# Reading the interface between a minibinder and a head-tail adaptor protein

The starting design is a 70-residue minibinder that lays two helices against its target, a head-tail adaptor protein from Pseudomonadota. All structures and binding effects here are model predictions, and experiments might show otherwise.

Target sequence: MLDELKDDITRSLTGTLRPAALYRATTIDDGYGNQVPGGWGSPHACEGVRGSYDAQYAGEAGIPRTAARIELLAGTLDMAPERLDKIEIDGGAWLIVEIEVDPAGVLWVCQCSEATP

Starting design: SELLQQIANEKLTIAELKAGVQRLKNLIRDPFGGAGADPVHKQIALDALASAQGLLARYQADLAANEARS

This is the structural model for those sequences.
């Protein structure tokens, strides 16, 4: 069955990458009906790997040298990452700038900039 | 240093990812209850394998570059 296949694929790859956490910014009511920043929400644990962009590709695409290519294993994350979410991995913090489509649905490929933890 | 720690982490990840890729290859070869019997399921598994192999290749290249700088 398709559900069993998806589970088998996830099990084949789970435990292979580095521990990571995804955070989403929250908002709070200021008491006057306005939504203001509320800080980061609860962590969403996942697995991923922090890499870099090929220098030639980055130069051609206008990607800063400080950018990271962070790939998250989709089967280990309980939600779809979005722009402006934060990733913590390997002691660093990163803000998602763009998300690339992975046709197989195995990875979320995130172009990230440095963030404050 | 941070570079040396990154190299160590990458080596660990590469070893474990190789094992994961092999598990996925074994899944594709299993003709019962797995991907091998249904063409749609087989293609889904092959696409997942290609993604995992691509990740492995990129990480091996990153390790080689980091080792050259260390």

The binder's Leu24, Leu27, Ile44, Ala48 and Ala52 cover a hydrophobic helical face formed by target Leu5, Ile9 and Leu13. Further along helix 2, binder Leu55, Arg58 and Tyr59 rest on the target's strands. Each mutant is made from, and compared with, the best design so far, called the template. Replacements always refer to binder residues.

## 1. Ser51Gln + Ala52Val

Predicted affinity for the Ser51Gln + Ala52Val mutant goes down. In the template's second helix, Ser51 hydrogen-bonds to target Asp102 and touches target Val106, while Ala52 meets target Leu13. Larger side chains may crowd this spot, but the mutant cannot be placed reliably enough to tell. The template stays.

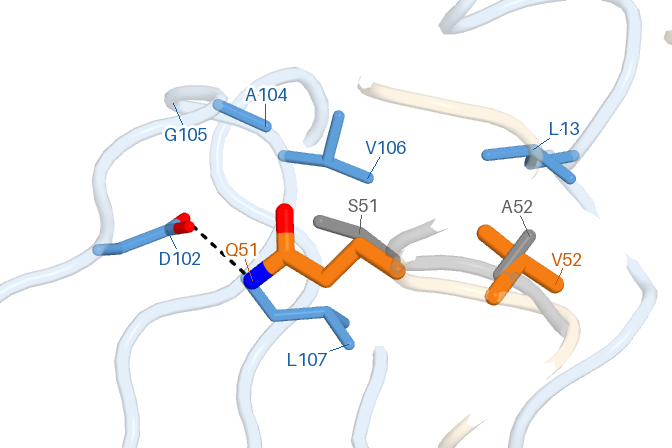
Ser51Gln + Ala52Val near target Leu13, Asp102 and Val106, with old side chains gray, new ones orange and target residues blue. The close-ups each come from a single predicted structure, whose polar contacts are dashed; some don't hold up in repeat predictions, and the text doesn't count them.

## 2. Glu16Asn

Glu16Asn has a neutral influence on predicted binding. Both side chains lean from helix 1 onto target Thr16, suggesting that this contact needs no negative charge. The template keeps Glu16.

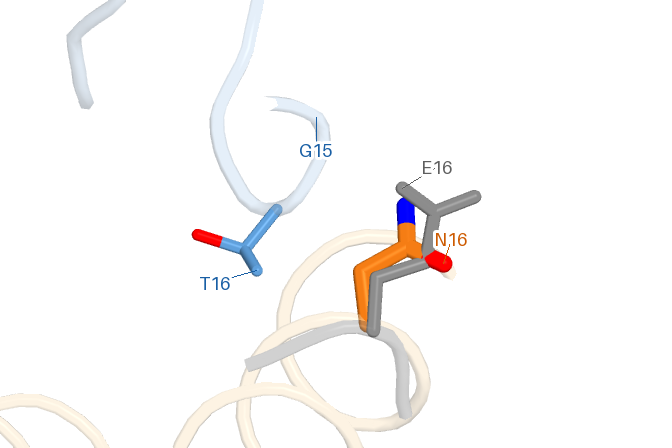
Glu16Asn beside target Gly15 and Thr16.

## 3. Asn9Tyr + Arg23Tyr

Binding-wise, the Asn9Tyr + Arg23Tyr mutant is predicted to be severely impaired, and it is dropped. On binder helix 1, Asn9 only grazes target Arg18 and Asp90, whereas Arg23 hydrogen-bonds to the backbone of target Ser12. The bulky rings may fit poorly, though without a dependable pose neither can be singled out.

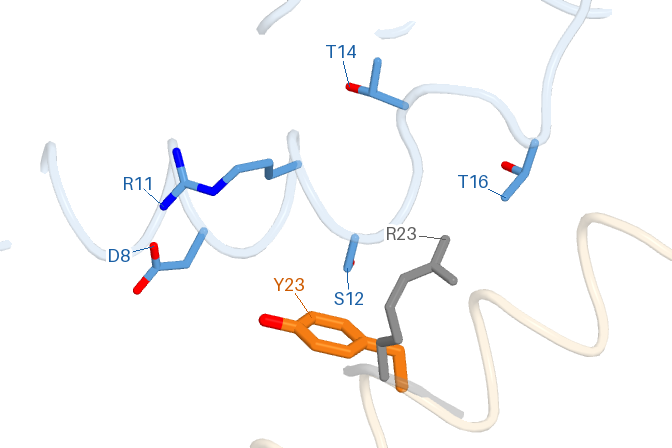
Arg23Tyr near target Asp8, Arg11 and Ser12.

## 4. Leu27Tyr + Ser51Phe

With Leu27Tyr + Ser51Phe, the binder's modelled hold is much looser. The template's Leu27, on helix 1, nestles against target Asp8 and Ile9. The new arrangement is uncertain, but tyrosine needs more room, and phenylalanine cannot reproduce serine's hydrogen bond to target Asp102. Neither is kept.

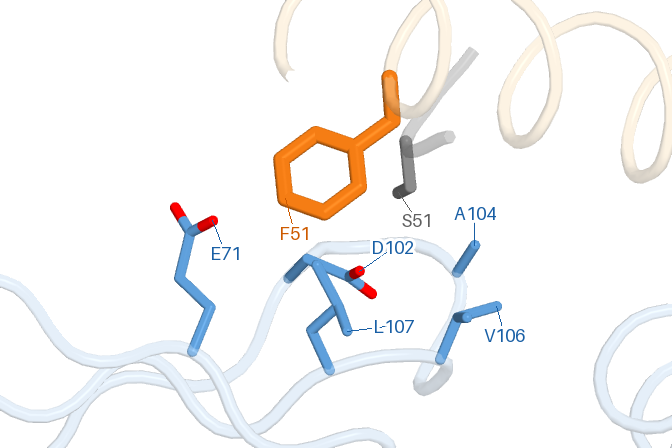
Ser51Phe among target Glu71, Asp102, Val106 and Leu107.

## 5. Pro31Lys

Basically, Pro31Lys pushes predicted binding upward. The proline, late in helix 1, has no lasting contact with the target, while lysine forms a salt bridge with target Asp8. Neighboring binder Phe32 also settles onto target Leu5. The charge pair probably helps, and removing proline may relax the backbone. This mutant becomes the template.

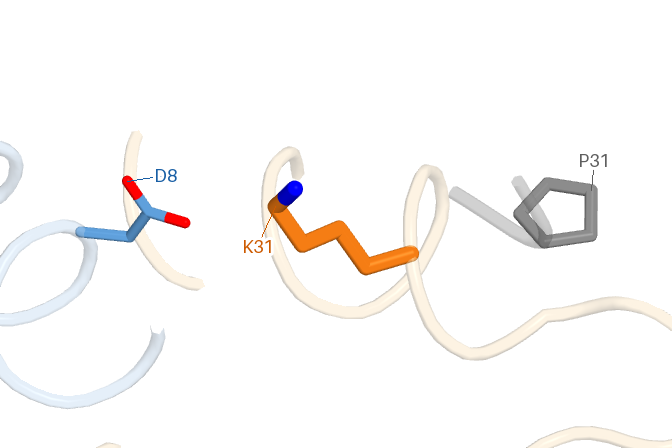
Pro31Lys and target Asp8, with the old binder laid onto the new pose.

## 6. Asn9Asp + Leu27Arg

The Asn9Asp + Leu27Arg mutant looks like a large step backward in predicted binding. In the template, Asn9 touches target Arg18 and Leu27 covers target Asp8 and Ile9. Both new charges could in principle find partners, yet no trustworthy pose emerges. Losing the hydrophobic cover on target Ile9 is one possible cause. The template stands.

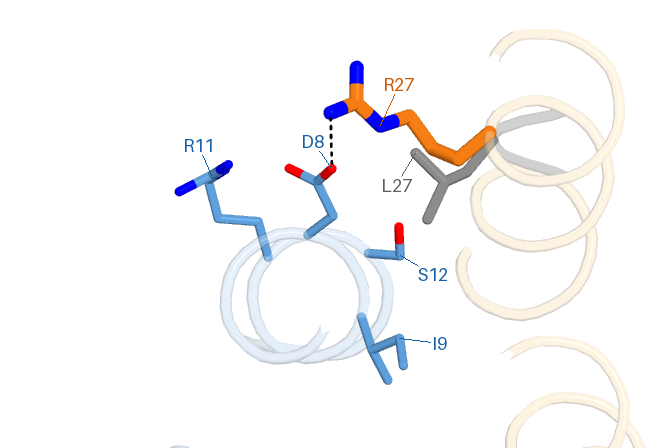
Leu27Arg near target Asp8, Ile9 and Ser12.

## 7. Arg23Thr

Predicted affinity for the Arg23Thr mutant stays about the same. Threonine still touches target Ser12 but gives up the backbone hydrogen bond, while binder Ser51 picks up contact with target Val106. That bond therefore seems dispensable, although the template retains Arg23.

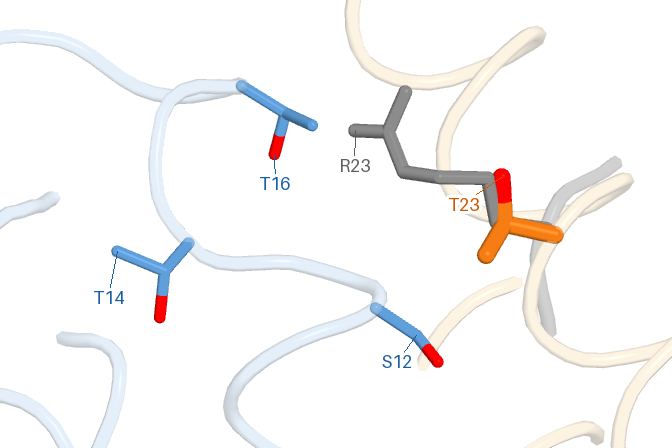
Arg23Thr beside target Ser12, Thr14 and Thr16.

## 8. Glu16Asn + Leu17Tyr

Glu16Asn + Leu17Tyr, in helix 1, strongly favors predicted binding, and both replacements enter the template. Binder position 16 still meets target Thr16, and position 17 still lies on target Thr16 and Leu17. Elsewhere, binder Leu24, Ala52 and Leu55 lose contact with target Ser12, Leu13 and Leu17, respectively, so the contacts alone do not explain the gain. Since Glu16Asn was neutral earlier, tyrosine is the likelier cause, perhaps through its broader surface.

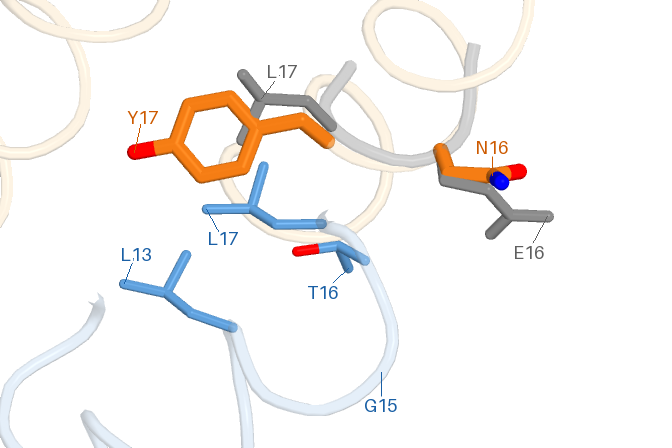
Glu16Asn + Leu17Tyr near target Leu13, Thr16 and Leu17.

## 9. Tyr17Leu + His41Leu

In modelled binding, the Tyr17Leu + His41Leu mutant is impaired. The restored leucine keeps tyrosine's partners, and position 41, on helix 2, extends its reach from target Met1 to target Leu2 and Leu5 as well. The contacts lost in mutant 8 return, while binder Thr13 leaves target Arg18 and binder Leu55 leaves target Glu71. The result fits a preference for Tyr17, and the template is unchanged.

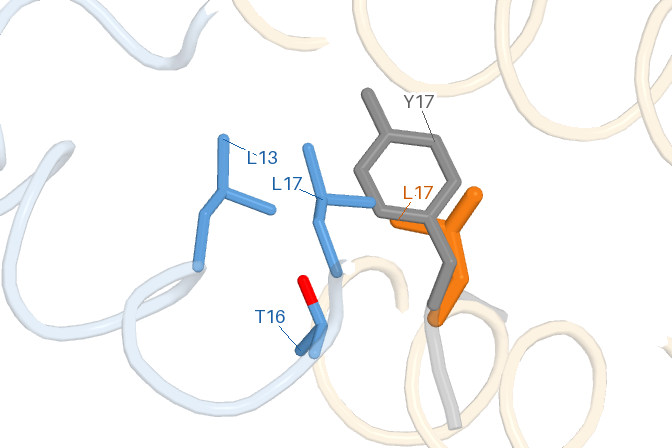
Tyr17Leu against target Leu13, Thr16 and Leu17.

## 10. Ala61Lys

Ala61Lys leaves the computed hold neither tighter nor looser. The alanine, on helix 2, has no regular target partner, and lysine merely brushes target Asp54. A nearby opposite charge apparently offers little without a salt bridge. Ala61 stays in the template.

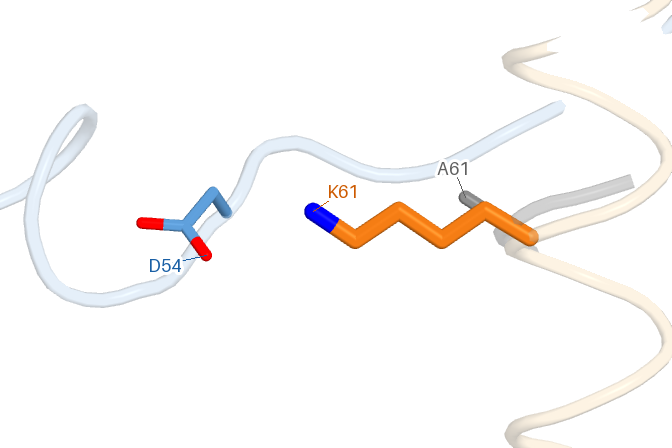
Ala61Lys and target Asp54.

## 11. Asp47Val + Leu55His

Asp47Val + Leu55His pushes predicted binding downward and is set aside. On helix 2, valine sits more fully on target Ala104 than aspartate does. Histidine hydrogen-bonds to target Glu71 and stays on target Leu107, but loses leucine's contact with target Val49. New hydrogen bonds also appear elsewhere, yet they may not repay the cost of placing a polar ring on a largely hydrophobic patch.

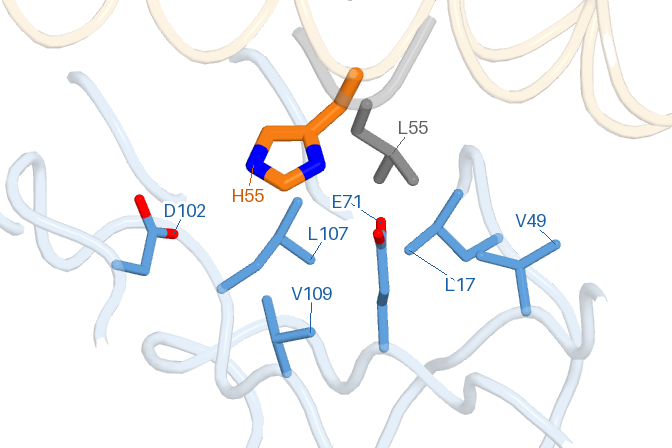
Leu55His among target Val49, Glu71 and Leu107.

## 12. Asn9Trp + Arg58Gln

Honestly, the Asn9Trp + Arg58Gln mutant looks like a step backward in the predictions. Tryptophan touches target Asp90 as well as target Arg18. Glutamine replaces arginine's like-charge encounter with target Arg69 by a hydrogen bond, but sacrifices the salt bridge to target Glu71. That loss may dominate, though the tryptophan could also be responsible. Neither is carried forward.

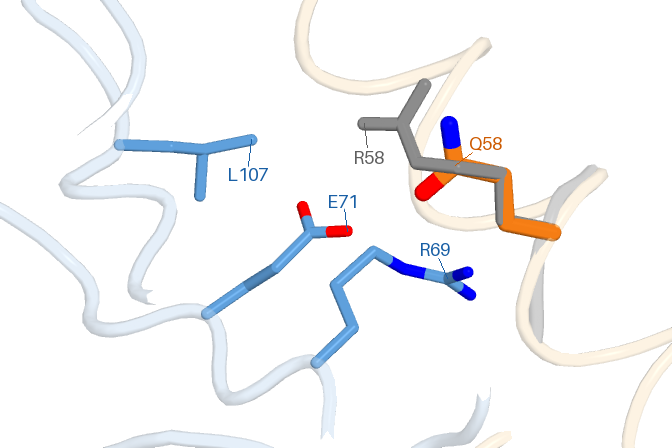
Arg58Gln near target Arg69, Glu71 and Leu107.

## 13. Tyr17Val + Ser51Phe

Predicted affinity for the Tyr17Val + Ser51Phe mutant falls. Valine reaches target Thr16 but no longer target Leu17. Phenylalanine abandons serine's partners for target Leu13, Leu17, Val49, Glu71 and Leu107. The binder shifts, and its Asn9 and Thr13 lose contact with target Arg18. The new packing seemingly fails to offset these losses, and the template stays.

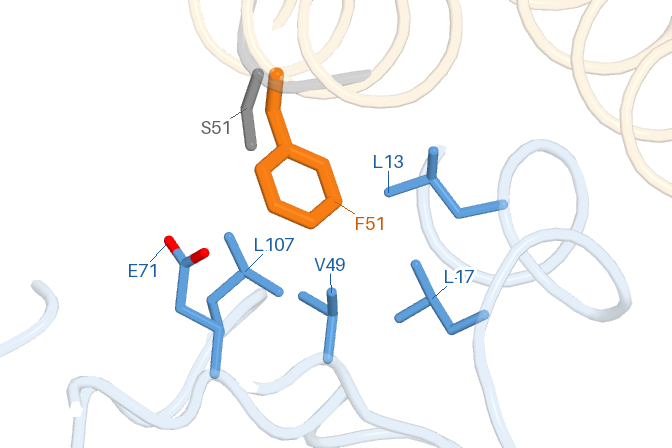
Ser51Phe among target Leu13, Leu17, Val49 and Leu107, with the old binder laid onto the new pose.

## 14. Val21Ile + Tyr59Val

Val21Ile + Tyr59Val favors binding in the model and becomes the template. Binder position 21 still only skims target Leu13, and position 59 still rests on target Val49. Elsewhere, binder Gln6 gains a hydrogen bond to the backbone of target Arg50, binder Asn9 gains one to target Asp90, and binder Asp62 meets target Gly51. Binder Thr13 lets go of target Leu17 and Arg18. A subtle resettling may explain the gain, but neither replacement can be credited alone.

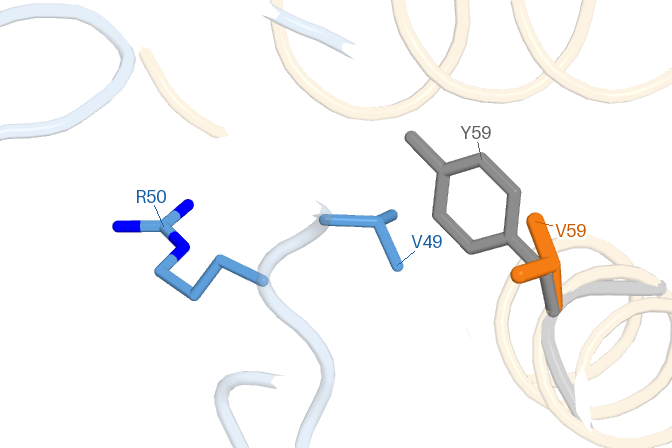
Tyr59Val beside target Val49 and Arg50.

## 15. Asn16Thr

Binding-wise, the Asn16Thr mutant is predicted to be essentially unchanged. The new threonine keeps the contact with target Thr16 and adds a hydrogen bond to its backbone. That bond may simply replace one to water. The template keeps Asn16.

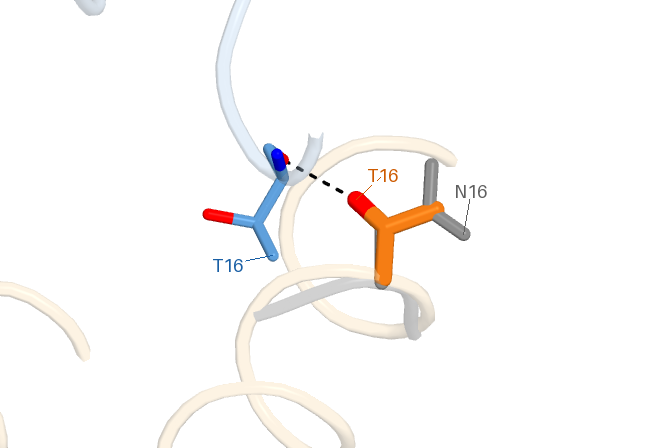
Asn16Thr against target Thr16.

## 16. His41Arg

With His41Arg, the expected hold is about as tight as before. Histidine rests on target Met1 and Leu5, whereas arginine makes only glancing contact with these and target Leu2. Close packing here seems to matter little, and the replacement is not adopted.

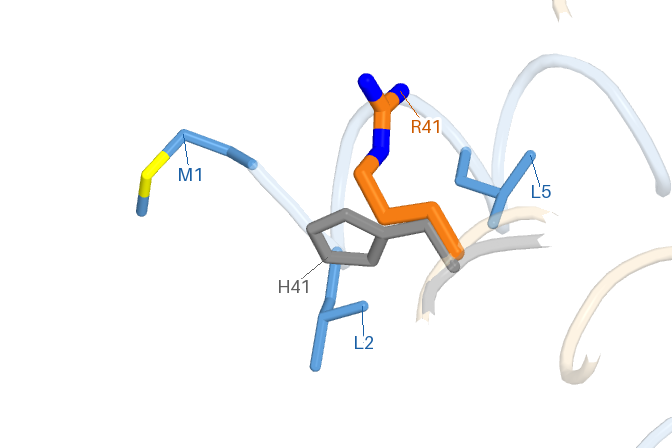
His41Arg near target Met1, Leu2 and Leu5.

## 17. His41Leu

Basically, His41Leu moves predicted binding nowhere, so the template stands. Leucine keeps target Leu5 and trades target Met1 for target Leu2, while binder Ala45 also reaches target Leu5. This neutrality, though seen on a later template, points to Tyr17Leu as the cause of mutant 9's decline.

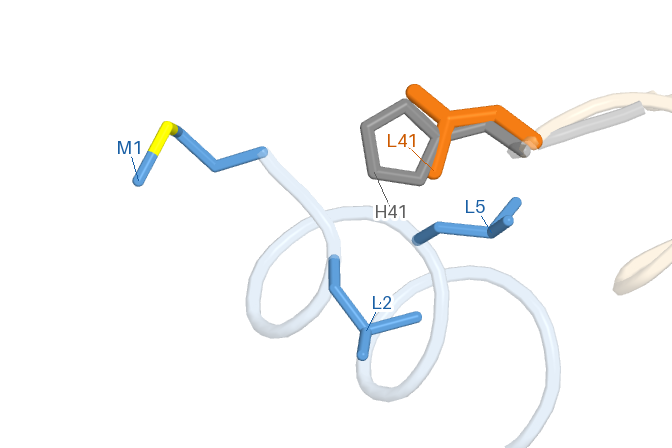
His41Leu near target Met1, Leu2 and Leu5.

## What this target wants from a binder

The best design is mutant 14, which carries Glu16Asn + Leu17Tyr + Val21Ile + Pro31Lys + Tyr59Val. It is predicted to bind far better than the start, with a confidently modelled interface.

Final design: SELLQQIANEKLTIANYKAGIQRLKNLIRDKFGGAGADPVHKQIALDALASAQGLLARVQADLAANEARS

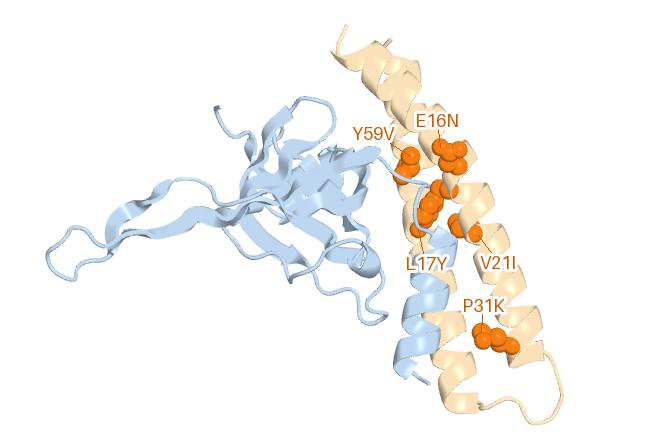
The final complex, with the target pale blue, the binder pale orange and side chains that differ from the start as orange spheres.

The predictions most clearly favor tyrosine at binder position 17, spread over target Leu13, Thr16 and Leu17, and lysine at 31, paired with target Asp8. Evidence from paired replacements also supports leucine at 27 against target Ile9, small residues at 51 and 52 with a hydrogen bond to target Asp102, leucine at 55 on target Val49 and Leu107, and arginine at 58 facing target Glu71. Isoleucine at 21 and valine at 59 are favored together.

Binder positions 16, 23, 41 and 61 tolerate the single replacements tried, without benefit. The predictions argue against shrinking the binder's Tyr17 and, more tentatively, against bulk at 51, polar or charged groups at 27 and 55, and removing the charge at 58. Extra contacts alone are a poor guide, since several mutants add them with no gain in predicted affinity.